The target is a eukaryotic 14 kDa zinc-binding protein.

Target sequence: MSSEKEAALRRLDDSPTIFDKIIKKEIPSTVVYEDEKVLAFRDINPQAPTHILIIPKVKDGLTGLAKAEERHIEILGYLLYVAKVVAKQEGLEDGYRVVINDGPSGCQSVYHIHVHLLGGRQMNWPPG

Starting nanobody, numbered sequentially along the chain: DVQLVESGGGLVQPGGSLRLSCAASGFTSSIYAMSWFRQAPGKEREFIGAINWKTGRTYYADSEKGRFTISRDNSKNTLYLQMNSLRPEDTAVYYCAAGKVAIGLRPEFYDYWGQGTLVTVSS

All structures and binding effects described here are computed predictions, not measurements.

## Step 1: Ala102 to Asn

The binder's Ala102, in CDR3, rests against the target's Tyr33. Is changing alanine 102 to asparagine worth a synthesis if the goal is tighter binding?

Prediction: No, it is expected to bind far worse than the starting design, which remains the parent.

The variant has no reliable modelled pose, so its contacts are unknown. The space beside the target's ring may favor a small, nonpolar side chain.

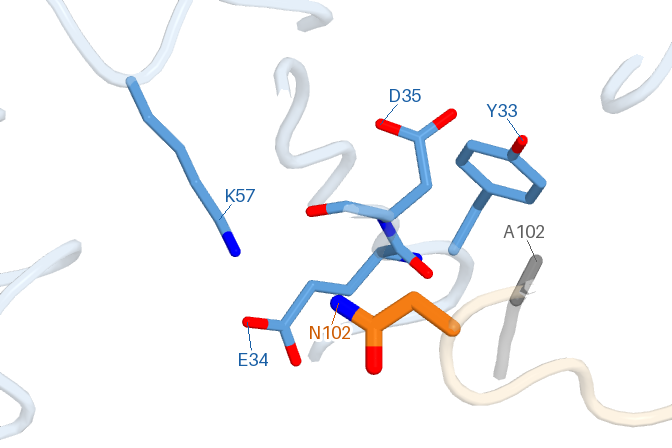
Binder alanine 102 (gray) to asparagine (orange), overlaid on the parent's pose, with target Tyr33, Glu34 and Asp35 in blue. Only one of the repeated predictions is pictured each time, with dashes for its possible hydrogen bonds; a bond that most other predictions lack is treated as absent in the text.

## Step 2: Asn52 to Leu

In CDR2, the binder's Asn52 only grazes target Glu34. Does asparagine 52 to leucine tighten or loosen the modelled complex?

Prediction: It loosens the complex, and the parent stays.

Leucine also just brushes Glu34, while the binder's Tyr59 loses its packing against that residue. A greasy side chain probably makes a poor neighbor for the carboxylate.

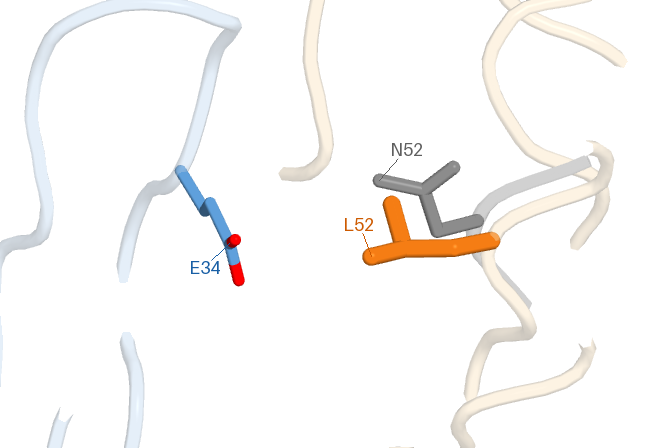
Binder asparagine 52 to leucine, beside target Glu34.

## Step 3: Leu105 to Tyr

The binder's Leu105, in CDR3, lies against target Val32 and Gln89, and its backbone hydrogen-bonds to Gln89. Before leucine 105 to tyrosine goes on the order sheet, does it hurt binding?

Prediction: No, it improves computed binding, and this variant becomes the parent.

Tyrosine keeps those contacts, reaches target Glu90, and hydrogen-bonds to both Glu90 and the Gln89 backbone. The binder's Arg106 gains a backbone hydrogen bond to Gln89, though binder Thr58 and Asp62 lose side-chain hydrogen bonds to target Lys25 and Thr30, respectively. The ring likely preserves leucine's packing while delivering a hydroxyl to polar partners.

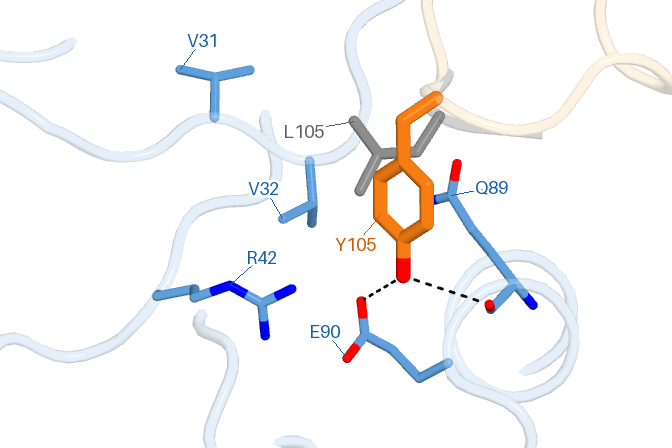
Binder leucine 105 to tyrosine, with target Val32, Gln89 and Glu90.

## Step 4: Asn52 to Tyr

The binder's Asn52 makes only glancing contact with target Glu34. Does asparagine 52 to tyrosine give a stronger binder than the parent, or a weaker one?

Prediction: A far weaker one in the model, so asparagine stays.

No trustworthy pose emerges. Since leucine also fares worse, this position may have little room for bulk.

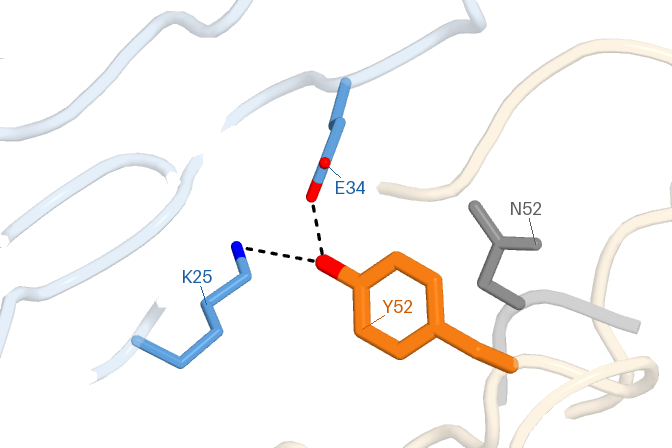
Binder asparagine 52 to tyrosine, near target Lys25 and Glu34.

## Step 5: Ala102 to Asp

The methyl group of binder Ala102 meets target Tyr33. Is alanine 102 to aspartate likely to hurt the interaction?

Prediction: Yes, it is expected to hurt badly, and the parent stands.

The binder cannot be placed with confidence. Like asparagine, aspartate is probably too large or polar here, and the target's nearby Glu34 and Asp35 may also repel its charge.

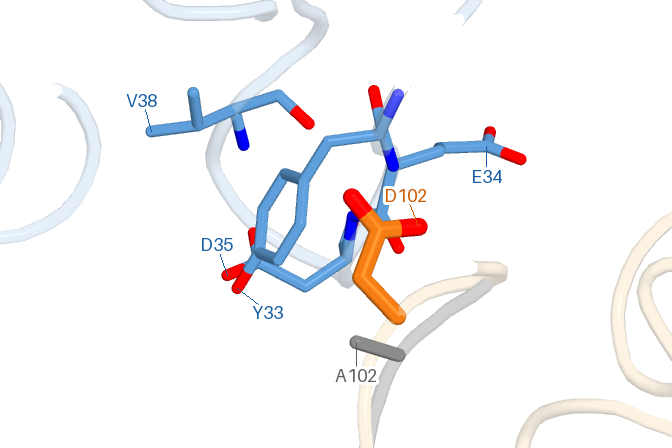
Binder alanine 102 to aspartate, overlaid on the parent's pose, with target Tyr33, Glu34, Asp35 and Val38.

## Step 6: Arg106 to Trp

In CDR3, binder Arg106 leans on target Gln89 and hydrogen-bonds to it through its own backbone. Should arginine 106 to tryptophan be avoided?

Prediction: Yes, computed binding drops sharply, so the change is discarded.

The pose is too uncertain to read contacts from. A broad, rigid ring may not fit where a flexible, charged chain does.

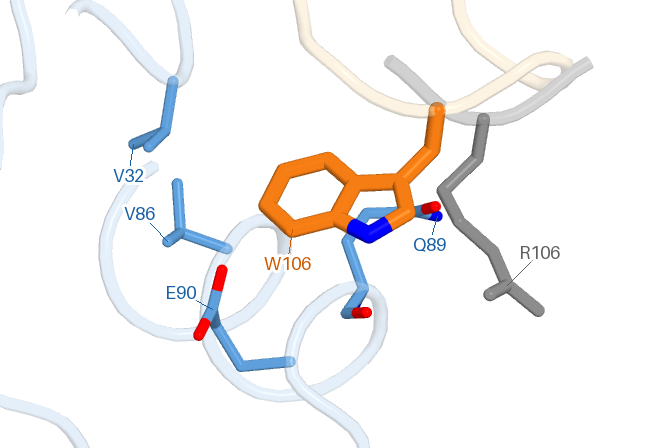
Binder arginine 106 to tryptophan, with target Val32, Val86, Gln89 and Glu90.

## Step 7: Arg57 to Asn

The binder's Arg57, in CDR2, touches target Lys24 and Lys25 and hydrogen-bonds to the backbone of target Ile23. For tighter binding, is the arginine 57 to asparagine variant worth making?

Prediction: Yes, likely so. Modelled binding improves, and this becomes the parent, with Tyr105 carried along.

Asparagine retains only the contact with Lys25, so contacts alone don't explain the gain. Removing a positive charge beside the target's lysines may relieve enough repulsion to outweigh the lost hydrogen bond.

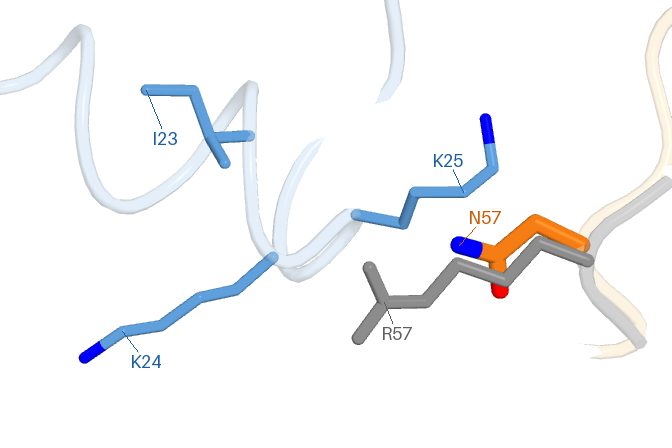
Binder arginine 57 to asparagine, beside target Ile23, Lys24 and Lys25.

## Step 8: Arg106 to Leu

In this parent, binder Arg106 simply rests on target Gln89. In the model, does arginine 106 to leucine tighten or loosen the complex?

Prediction: It loosens it, and arginine is retained.

Leucine still touches Gln89, and binder Glu108 gains a salt bridge to target Lys88. However, binder Tyr105 loses its packing on target Glu90 and its hydrogen bond to the Gln89 backbone. Arginine may support this loop's arrangement better than either hydrophobic replacement.

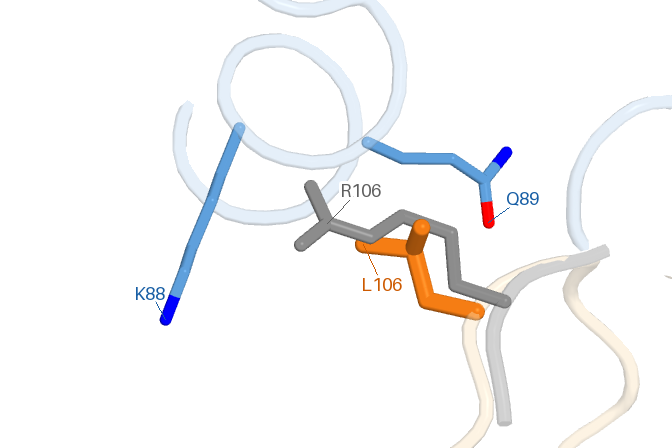
Binder arginine 106 to leucine, with target Lys88 and Gln89.

## Step 9: Tyr32 to Arg

The binder's Tyr32, in CDR1, lies across target Asp35 and Glu36 and hydrogen-bonds to the Asp35 backbone. Before ordering tyrosine 32 to arginine, should we expect it to hurt binding?

Prediction: Yes, predicted binding suffers greatly. The parent is unchanged.

The model finds no convincing arrangement for the complex. Although arginine complements the acidic patch in charge, it probably cannot reproduce the ring's packing and the hydroxyl's placement.

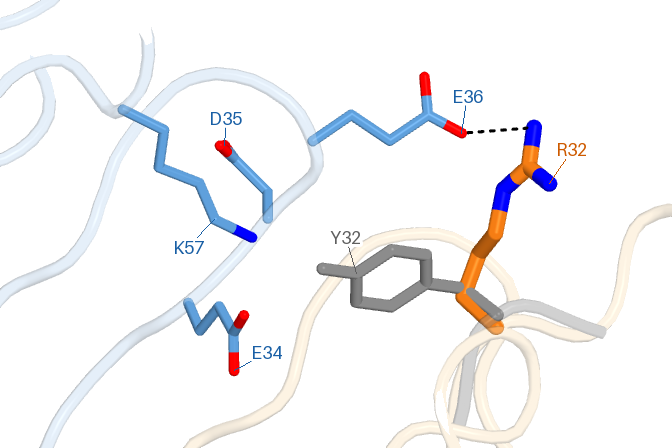
Binder tyrosine 32 to arginine, with target Glu34, Asp35, Glu36 and Lys57.

## Step 10: Tyr32 to Ser

Binder Tyr32 meets target Asp35 and Glu36, with its hydroxyl bonded to the Asp35 backbone. Which better describes tyrosine 32 to serine: stronger than the parent, or weaker?

Prediction: Much weaker, as computed, so tyrosine stays.

Serine makes no lasting contact with the target, and binder Asn52 loses a hydrogen bond that it makes to target Glu34 in the current parent. A hydroxyl on so short a side chain apparently cannot span the gap.

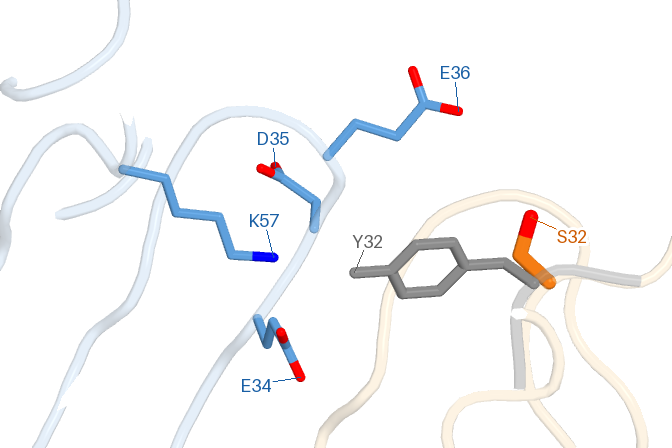
Binder tyrosine 32 to serine, with target Glu34, Asp35 and Glu36.

## Step 11: Tyr32 to Lys

The parent's Tyr32 sits against the target's acidic Asp35 and Glu36. Would tyrosine 32 to lysine be likely to harm the interaction?

Prediction: Yes, the expected harm is large, and the change is dropped.

As with arginine, there is no dependable pose. This strengthens the inference that shape matters more here than opposite charge.

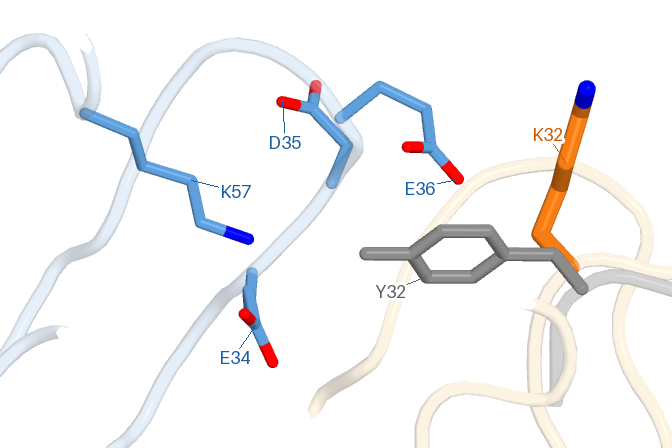
Binder tyrosine 32 to lysine, with target Asp35, Glu36 and Lys57.

## Step 12: Tyr32 to Thr

Binder Tyr32 supplies both packing and a hydrogen bond at the target's Asp35 and Glu36 patch. Is tyrosine 32 to threonine a change to avoid?

Prediction: Yes, modelled binding falls steeply, and the parent is kept.

Threonine has no consistent hold on the target, although binder Tyr59 picks up contact with target Lys25. Like serine, it seems too short to stand in for tyrosine.

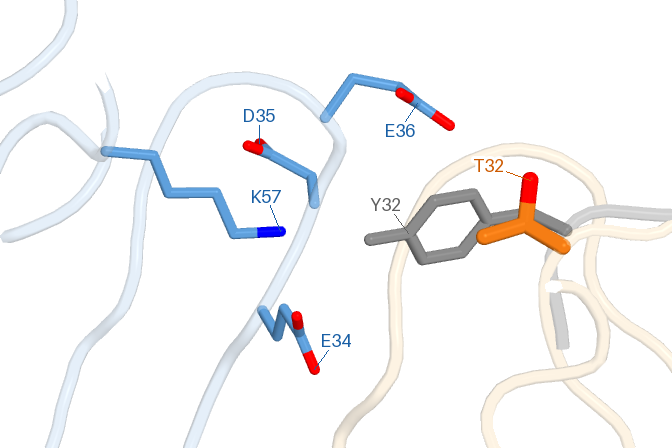
Binder tyrosine 32 to threonine, with target Glu34, Asp35 and Glu36.

## Step 13: Tyr59 to Leu

In CDR2, binder Tyr59 presses against target Val31 and Glu34 and hydrogen-bonds to Glu34. Is tyrosine 59 to leucine worth synthesizing for a tighter complex?

Prediction: No, it is expected to bind far worse, so it is not carried forward.

Leucine keeps only the Val31 contact. Binder Tyr32 gains a hydrogen bond to target Lys57, but binder Tyr105 loses its packing on target Glu90 and its bond to the Gln89 backbone. The likely problem is that leucine serves only the nonpolar part of a mixed surface.

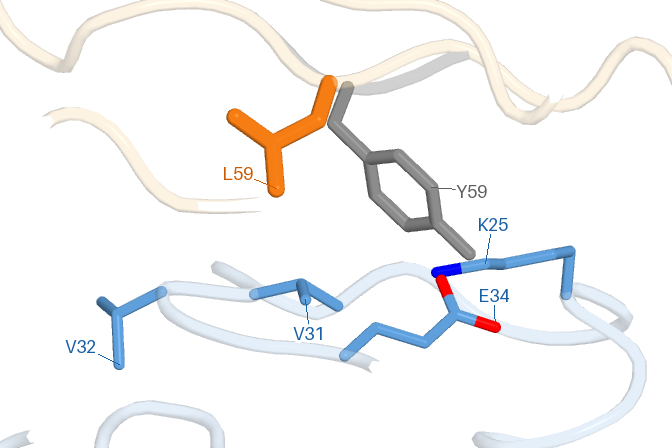
Binder tyrosine 59 to leucine, with target Lys25, Val31, Val32 and Glu34.

## Step 14: Tyr105 to Ser

Binder Tyr105 contacts target Val32, Gln89 and Glu90, with hydrogen bonds to Gln89 and Glu90. Does tyrosine 105 to serine make the computed complex tighter or looser?

Prediction: Far looser, so the parent keeps its tyrosine.

The variant has no well-defined placement on the target. Serine probably lacks the bulk that lets both leucine and tyrosine fill this site.

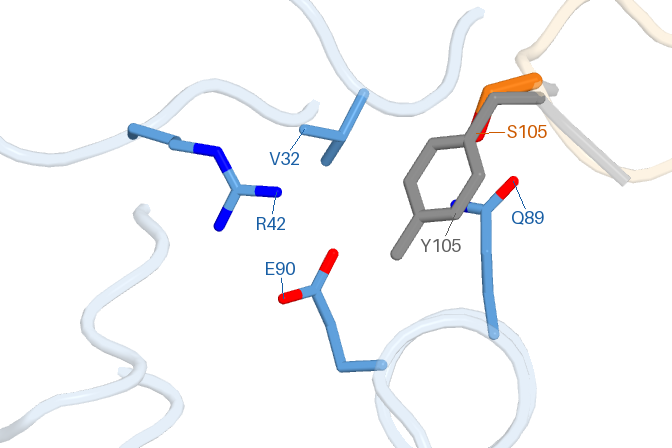
Binder tyrosine 105 to serine, overlaid on the parent's pose, with target Val32, Arg42, Gln89 and Glu90.

## Step 15: Ile103 to Val

In CDR3, binder Ile103 forms a backbone-to-backbone hydrogen bond with target Glu34. Before isoleucine 103 to valine joins an order, does it hurt binding?

Prediction: Yes, binding suffers in the model, and isoleucine stays.

The backbone bond survives, but binder Lys54 loses its salt bridge to target Glu36. The local contacts don't explain the decline, though the smaller side chain might shift how the loops sit together.

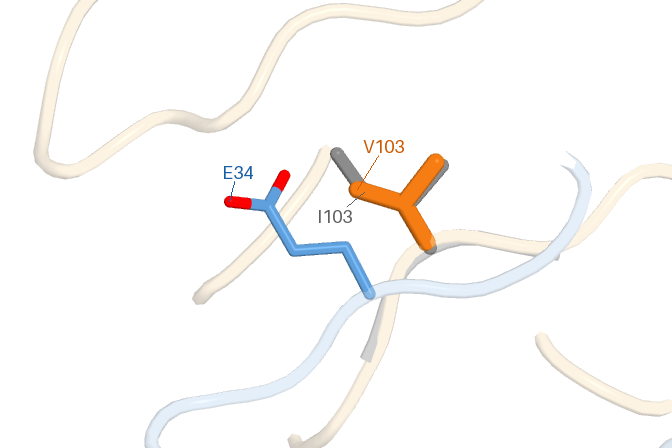
Binder isoleucine 103 to valine, beside target Glu34.

## What this target wants

The best design combines leucine 105 to tyrosine with arginine 57 to asparagine. It is predicted to bind far better than the starting nanobody, with a confidently modelled interface.

Final sequence: DVQLVESGGGLVQPGGSLRLSCAASGFTSSIYAMSWFRQAPGKEREFIGAINWKTGNTYYADSEKGRFTISRDNSKNTLYLQMNSLRPEDTAVYYCAAGKVAIGYRPEFYDYWGQGTLVTVSS

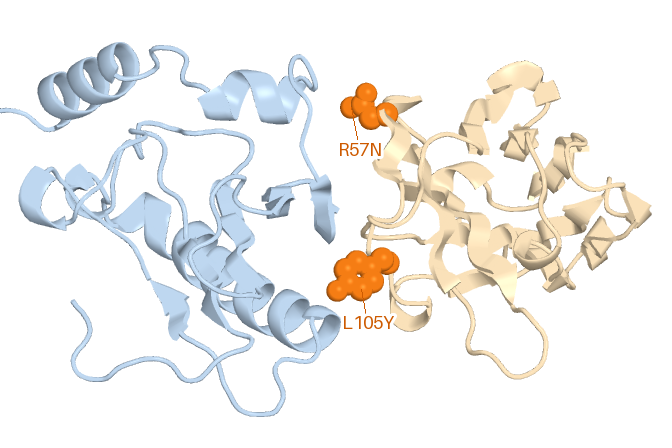
The whole final complex, with the target in pale blue, the binder in pale orange and the side chains that differ from the start as orange spheres.

The predictions favor tyrosines at binder positions 32, 59 and 105, each pairing ring contact with hydrogen bonding. On the target, these meet Asp35 and Glu36, then Val31 and Glu34, and finally Val32, Gln89 and Glu90. Between them, the binder does best with a small alanine at 102 against target Tyr33, and with isoleucine at 103, whose backbone pairs with target Glu34.

The model also prefers a compact asparagine at binder position 52, a neutral asparagine at 57 near the target's lysines, and arginine at 106. Binder Phe109 rests on target Tyr33, Val85 and Gln89, while binder Lys54 and Asp62 form salt bridges to target Glu36 and Arg42, though no step tests these positions.

The predictions argue against short or positively charged replacements at binder position 32, leucine at 59, serine at 105 and valine at 103. They also disfavor larger polar residues at 102, extra bulk at 52 and hydrophobic substitutes at 106.